A binder for this site on a ubiquitin-like domain-containing protein from Emiliania huxleyi faces a mixed chemical problem. A strand offers backbone hydrogen bonds, a neighbouring helix mixes nonpolar surface with both charges, and the surrounding loops carry lysines and acids.

The target sequence is MADEAKPEVNKINVRVKNQGGEEIHFALKSTTKLSKMMQAYADRQGQPVDSFRFVFDGERLNPDHTVDDAGLEDQDSIDAFQEQVGGHADKERAAPSFGK

The starting binder, a nanobody, is QVQLVESGGGLVQAGGSLRLSCAASGSTFGIAAMGWYRQAPGKQRELVAVIDDDGRTGYADSVEGRSTISSDNAKNTVYLQLSSLKPEDTAVYYCNAEKKFGNYRGIYLVYWGQGTQVTVSS

The two are predicted to dock like this:
């Protein structure tokens, strides 16, 4: 049958923490693909998504999995580590870049 | 940034009633839902009630029939009326807000208040 007109109560709340202890809290449906959450996190940080590694319970999250596939439960924490490899390590910015 | 300020908690006798308020301020455009959670000592935080921007409501089974969530959109405020209170309702009650972010369907930014204590004595 079709859904009733009640708001969704099947979302879970997760926090994504960076190396500095800063947190962003998301509400996610169990069917949400992790790649979508990862992209949302990266957009909020103003950085490319591939500059981050997301870890839950000691294991790197698979972007093709859903919240359910990853076994995430309400109030779980995901660690976001910013990658420091590649050709970006020596760049310095004297002035801000605007978005295109 | 959204700031949430709860009020209305306190000590109440079993069978009594309380009305909790939560006022949202700051960047409130795009708030899609507000709600109440509670956490008793030694327990996980649990959903109590939620109301969305269309006025639709949802309740946890433990409080259905004893609680009413409502909103005053002009004031960015939600209310939780609790009645027939039992000692088991003793908890810190937290307001939250879910805010849309970009075009990410099924993903919301979540903001929490600091909580208000409700204590129900027998």
């Amino acid at each position: 049958m079709a859904d009733e007109a009640k708001p969704e109560v099947n979302k879970i709340n997760v926090r994504v923490k960076n190396q500095g202890g800063e947190e962003i809290h998301f509400a996610l449906k169990s069917t949400t693909k992790l790649s979508k959450m990862m992209q949302a996190y990266a957009d909020r940080q103003g950085q490319p998504v591939d500059s981050f590694r997301f870890v839950f319970d000691g294991e790197r999250l698979n972007p093709d999995h859903t919240v359910d596939d990853a076994g995430l439960e309400d109030q779980d924490s995901i660690d976001a580590f910013q990658e420091q490899v590649g050709g970006h390590a020596d760049k310095e910015r004297a002035a801000p870049s605007f978005g295109k | 940034q959204v700031q949430l300020v709860e009020s209305g908690g306190g000590l109440v006798q079993a069978g009594g009633s309380l009305r909790l308020s939560c006022a949202a301020s700051g960047s409130t455009f795009g708030i899609a839902a507000m709600g109440w959670y509670r956490q008793a000592p030694g327990k996980q935080r649990e959903l109590v009630a939620v109301i969305d921007d269309d006025g639709r409501t949802g309740y946890a089974d433990s409080v259905e029939g004893r609680s009413t969530i409502s909103s005053d959109n002009a004031k960015n405020t939600v209310y939780l009326q609790l009645s027939s209170l039992k000692p088991e309702d003793t908890a810190v009650y937290y307001c939250n807000a879910e805010k849309k972010f970009g075009n990410y369907r099924g993903i919301y930014l979540v903001y929490w208040g600091q909580g208000t204590q409700v204590t129900v004595s027998s």

Every structure and outcome here is a computed prediction, not a laboratory measurement. Numbering runs sequentially along each chain, without an antibody scheme. Changes are always in the binder, and the residues they contact are the target's. Each design is compared with the baseline, the best design so far.

The first change is phenylalanine 101 to tyrosine, in CDR3, where the ring rests on the target's helix at Ala40, Asp43 and Arg44. The predicted outcome for binding is an improvement. Tyrosine keeps those contacts and adds a hydrogen bond to the Arg44 backbone, the likely source of the gain. This becomes the baseline.

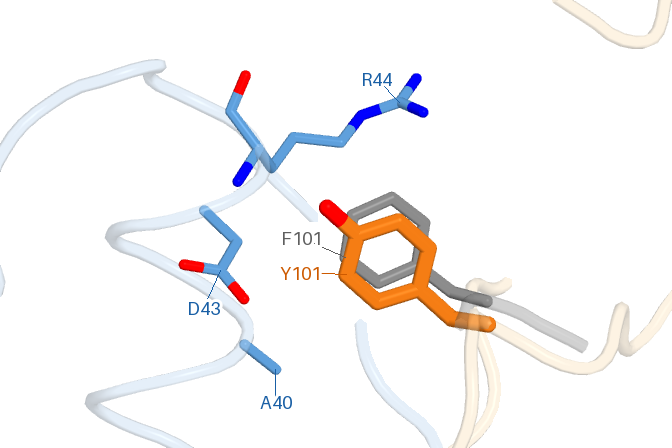
Phenylalanine 101 to tyrosine beside Ala40, Asp43 and Arg44, with the old side chain gray, the new one orange and target residues blue. The close-ups each come from a single predicted structure, whose polar contacts are dashed; the text goes by what most predictions agree on, which may be fewer bonds.

In CDR2, glycine 58 to asparagine alters a residue with no steady contact. What this produces is essentially unaltered predicted binding. Asparagine reaches Lys6, Pro7 and Val9, but touching this loop apparently earns little, and the baseline stays.

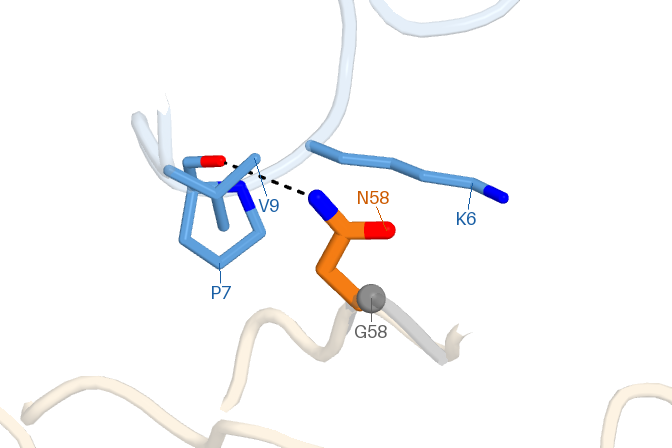
Glycine 58 to asparagine, with target Lys6, Pro7 and Val9.

The next design combines valine 50 to isoleucine, tyrosine 101 to proline and valine 110 to proline. Val50 has no steady partner, Tyr101 holds the helix, and Val110 lies along His25, Phe26 and Ala27, pairing backbones with His25. The variant is dropped, as it is predicted to bind far worse. No reliable complex emerges. Proline lacks both the aromatic ring and the amide hydrogen used in strand pairing, so either proline could be responsible.

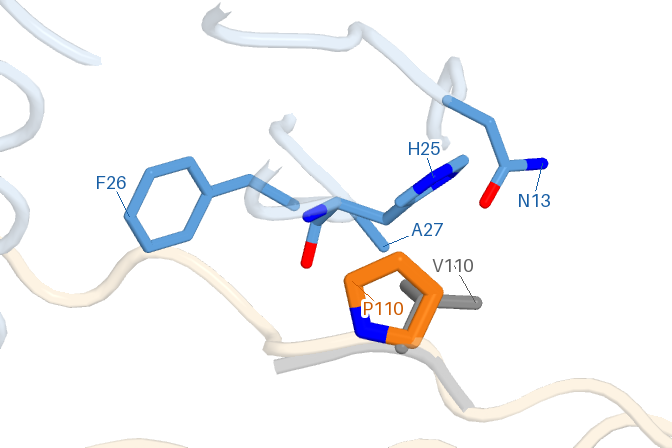
Valine 110 to proline, laid onto the baseline pose near target His25, Phe26 and Ala27.

Valine 50 to alanine comes with arginine 56 to glutamate, in CDR2, where only Arg56 grazes the target, at Glu4. When you put these in, predicted affinity falls. Ala50 meets Pro7 and Glu56 brushes it, which does not explain the decline.

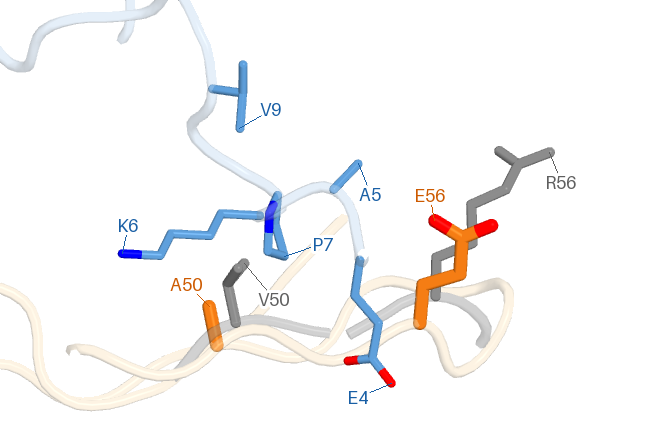
Valine 50 to alanine and arginine 56 to glutamate, with target residues Glu4 to Pro7 and Val9.

Tyrosine 108 to glutamate, valine 110 to glutamine and tyrosine 111 to histidine follow. Tyr108 leans on Lys11 and pairs backbones with Ala27, Val110 pairs with His25, and Tyr111 skims Arg44. Computed against the baseline, the outcome is strongly negative. The binder finds no dependable placement, perhaps because the pairing segment loses so much nonpolar surface.

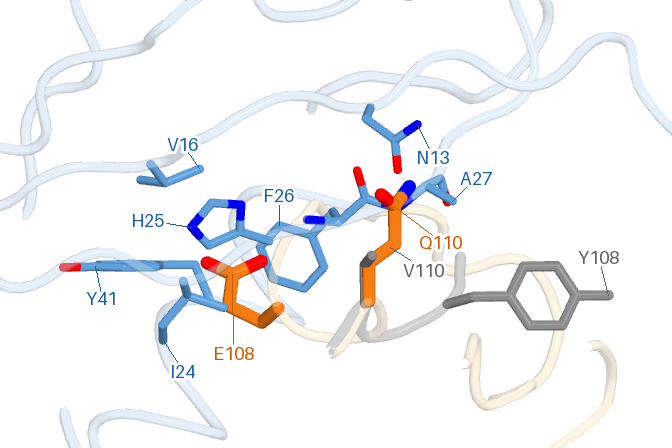
Tyrosine 108 to glutamate and valine 110 to glutamine, laid onto the baseline pose near target His25, Phe26 and Ala27.

Another design joins valine 50 to alanine, glycine 58 to asparagine, glycine 106 to aspartate and isoleucine 107 to valine. The first two positions lack steady contacts, Gly106 lightly meets the stretch around Lys29, and Ile107 nestles among Phe26, Leu28, Thr32, Lys36, Met37 and Ala40. Predicted binding improves, and all four changes enter the baseline. Asp106 hydrogen-bonds to Thr32 and forms a salt bridge with Lys36, a plausible but unisolated benefit. Val107 keeps Phe26, Leu28 and Lys36, Asn58 touches Pro7, and Tyr101 moves its hydrogen bond to Asp43.

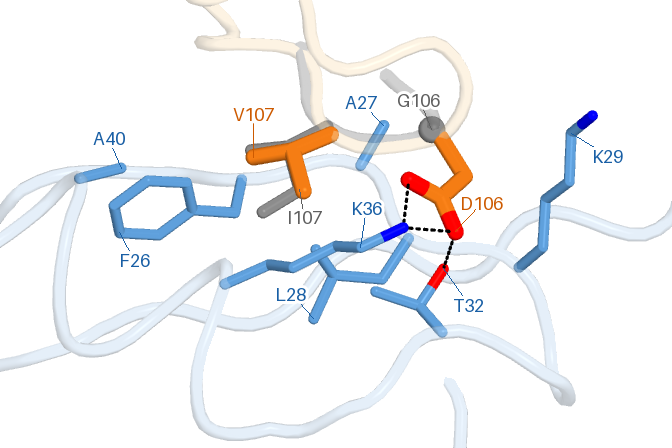
Isoleucine 107 to valine and glycine 106 to aspartate, with target Phe26, Leu28, Thr32 and Lys36.

Next come asparagine 58 to lysine, tyrosine 108 to tryptophan and valine 110 to glutamine, at residues touching Pro7, Lys11 and the strand, respectively. They produce weaker predicted binding. Lys58 only grazes Glu8, while Trp108 adds Lys29 and Gln110 hydrogen-bonds to Asn13. The backbone pairing survives, so the contacts offer no clear cause.

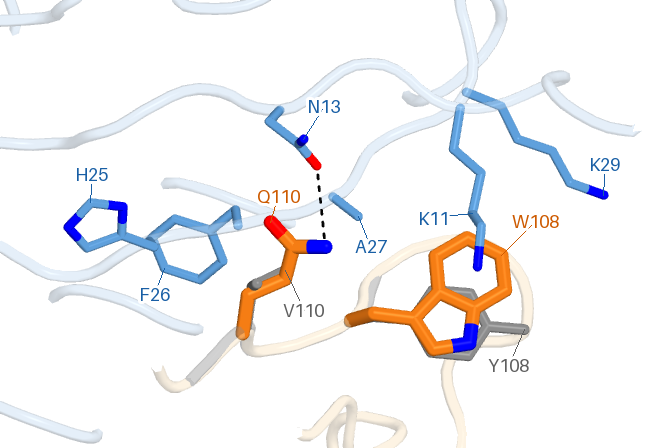
Valine 110 to glutamine and tyrosine 108 to tryptophan, with target Lys11, Asn13, His25, Ala27 and Lys29.

Arginine 56 to tyrosine accompanies aspartate 106 to glutamine. Arg56 brushes Ala5, whereas Asp106 bonds to Thr32 and Lys36. This variant is discarded, with far worse predicted binding and no trustworthy pose. Neutral glutamine cannot form the salt bridge, a likely cost, though Tyr56 may contribute.

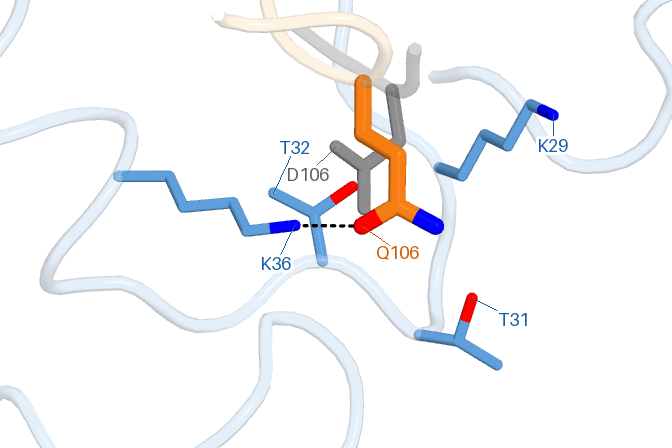
Aspartate 106 to glutamine, with target Lys29, Thr32 and Lys36.

Aspartate 106 to glutamate and valine 110 to serine revisit the Lys36 salt bridge and the His25 pairing. With these in place, predicted affinity falls. Glu106 keeps the bridge but loses Lys29 and the backbone hydrogen bond to Thr32. Ser110 bonds to Asn13 but gives up Ala27, and Tyr101 loses its bond to Asp43. The longer acid and smaller strand residue may each fit less snugly.

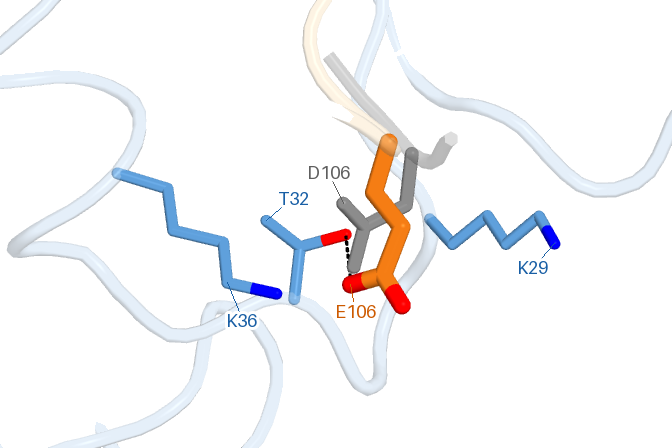
Aspartate 106 to glutamate, with target Lys29, Thr32 and Lys36.

Tyrosine 108 to phenylalanine removes the hydroxyl from the ring against Lys11. The computed outcome is roughly flat, so the baseline stays. The Lys11 contact and Ala27 pairing persist, suggesting that the hydroxyl is dispensable.

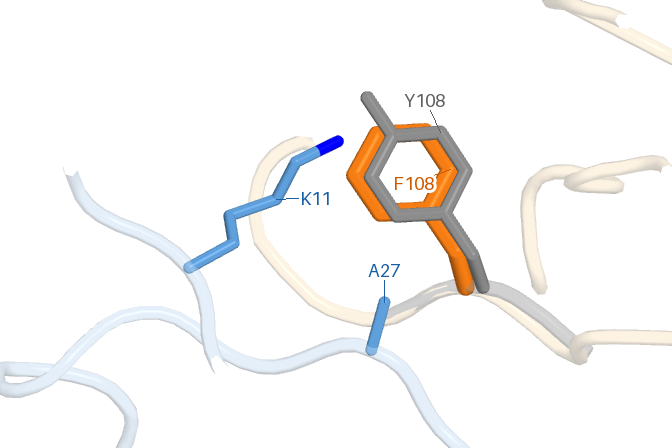
Tyrosine 108 to phenylalanine, with target Lys11 and Ala27.

Arginine 56 to leucine, tyrosine 101 to glycine, valine 107 to leucine and leucine 109 to glycine arrive together. Arg56 skims Ala5, Tyr101 grips Ala40 and Asp43, Val107 touches Phe26, Leu28 and Lys36, and Leu109 lies against Phe26 and Arg44. The predicted outcome is a steep decline, with no settled pose. The glycines probably strip away packing and loosen CDR3.

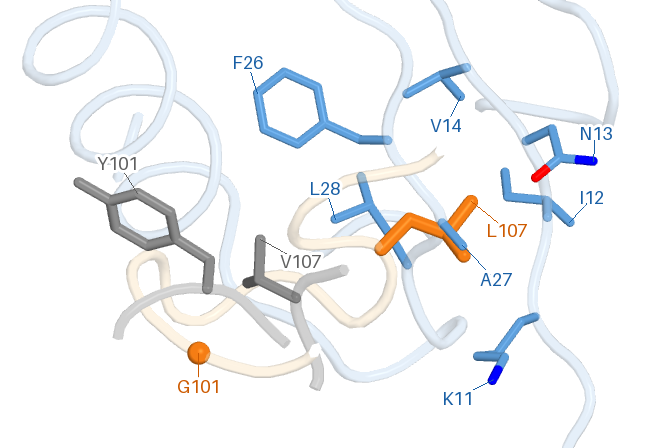
Valine 107 to leucine and tyrosine 101 to glycine, laid onto the baseline pose, with target Lys11, Phe26, Ala27 and Leu28.

Valine 107 to asparagine and valine 110 to leucine alter residues that both touch Phe26. They produce much weaker predicted binding, and the placement becomes uncertain. A polar amide may suit the Phe26 and Leu28 patch poorly, and leucine favors strands less than valine does.

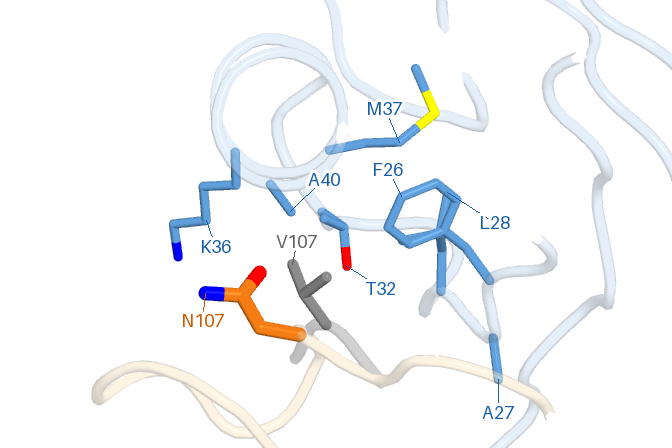
Valine 107 to asparagine, laid onto the baseline pose near target Phe26, Leu28 and Lys36.

Glutamate 98 to isoleucine replaces the CDR3 residue that forms a salt bridge with Lys11. The variant is dropped, being predicted to bind far worse. Ile98 finds no steady partner, and new bonds elsewhere, to Lys29 and His25, do not compensate. The lost charge pair, the bulky branched replacement, or both may be to blame.

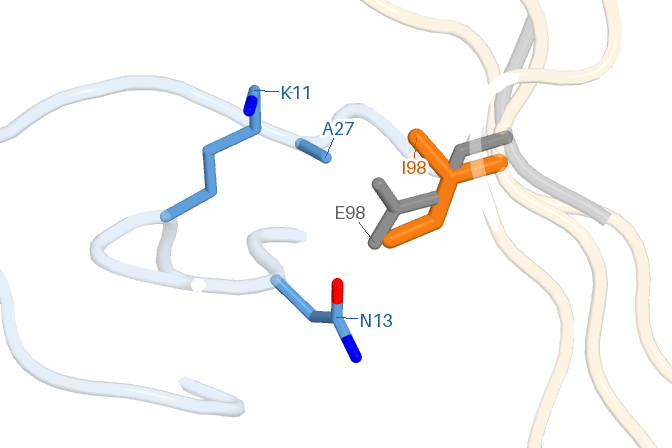
Glutamate 98 to isoleucine, with target Lys11, Asn13 and Ala27.

Arginine 105 to aspartate is paired with leucine 109 to isoleucine. Arg105 grazes Lys29, and Leu109 contacts Phe26 and Arg44. When you put these in, predicted affinity rises, and both join the baseline. Asp105 turns a like-charge encounter into a salt bridge with Lys29, while Ile109 keeps leucine's partners and may favor the strand shape. Either could help.

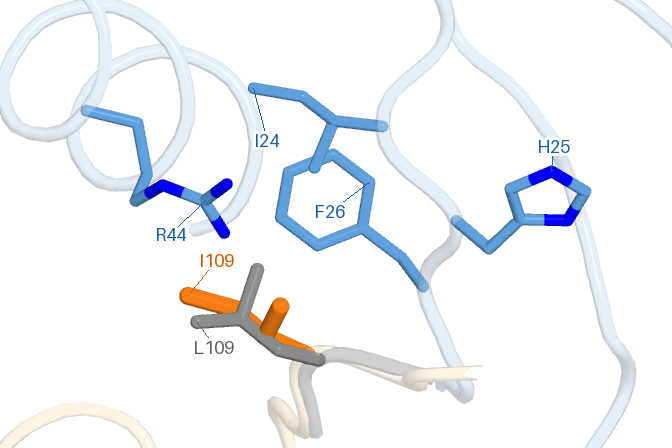
Leucine 109 to isoleucine, with target Ile24, His25, Phe26 and Arg44.

Arginine 56 to glutamate, aspartate 105 to arginine and tyrosine 111 to tryptophan come next. Arg56 has no steady contact, Asp105 pairs with Lys29, and Tyr111 now hydrogen-bonds to Arg44. The computed outcome is negative. Glu56 finds no partner, and Arg105 and Trp111 merely brush Lys29 and Arg44. Returning positive charge to the vicinity of Lys29 is one plausible cost.

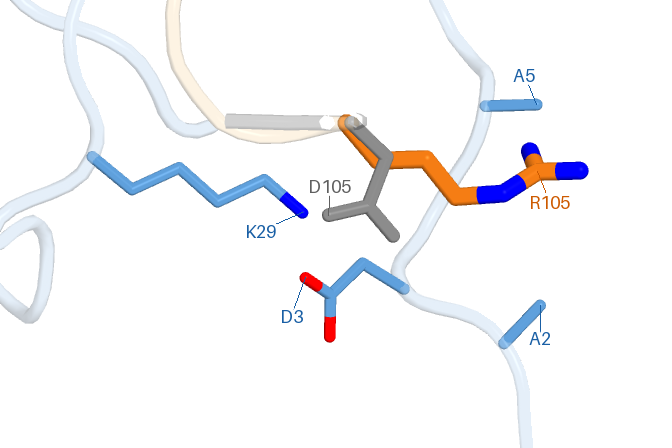
Aspartate 105 to arginine, with target Ala2, Asp3, Ala5 and Lys29.

Glutamate 98 to alanine, tyrosine 108 to phenylalanine and tyrosine 111 to tryptophan affect the Lys11 salt bridge, the ring beside it and the Arg44 hydrogen bond. Predicted binding improves, and all three are kept. Ala98 meets Pro7, Phe108 adds Ala5, Lys6 and Pro7, and Trp111 only skims Arg44. The salt bridges from positions 98 and 105 both disappear, so neither is essential. Small alanine may let the target's N-terminal loop settle where isoleucine would not, though no change is isolated here.

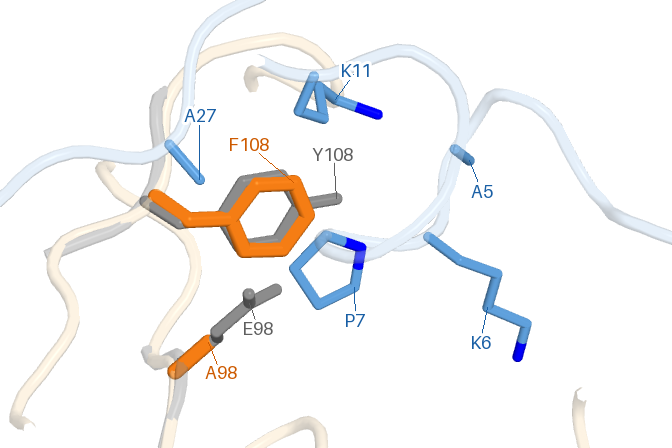
Tyrosine 108 to phenylalanine and glutamate 98 to alanine, with target Ala5, Lys6, Pro7, Lys11 and Ala27.

This last design is the best overall, with a confidently modelled interface and far better predicted binding than the start.

Its sequence is QVQLVESGGGLVQAGGSLRLSCAASGSTFGIAAMGWYRQAPGKQRELVAAIDDDGRTNYADSVEGRSTISSDNAKNTVYLQLSSLKPEDTAVYYCNAAKKYGNYDDVFIVWWGQGTQVTVSS

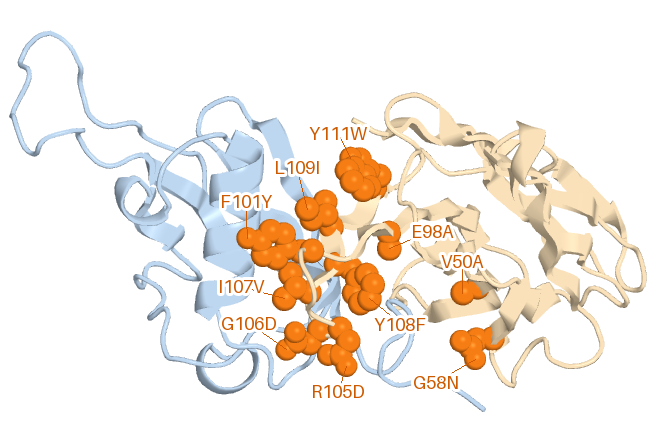
The final complex, with the target pale blue, the binder pale orange and side chains that differ from the start as orange spheres.

The predictions favor a CDR3 that pairs backbones with the target's His25 and Ala27, using phenylalanine or tyrosine at binder position 108 and valine at 110. Branched nonpolar side chains at 107 and 109 cover the target's Leu28 and Phe26, and tyrosine at 101 adds a hydrogen bond to its helix. Aspartate at 106 suits the target's Thr32 and Lys36, and aspartate appears preferable to arginine at 105. Position 98 works with glutamate facing the target's Lys11 or, alongside Phe108 and Trp111, with alanine against its Pro7.

The clearest thing to avoid is isoleucine at 98. On the weaker evidence of combined changes, the predictions also disfavor proline or glycine at these CDR3 packing positions, polar residues at 107, 108 or 110, and a longer or neutral side chain at 106.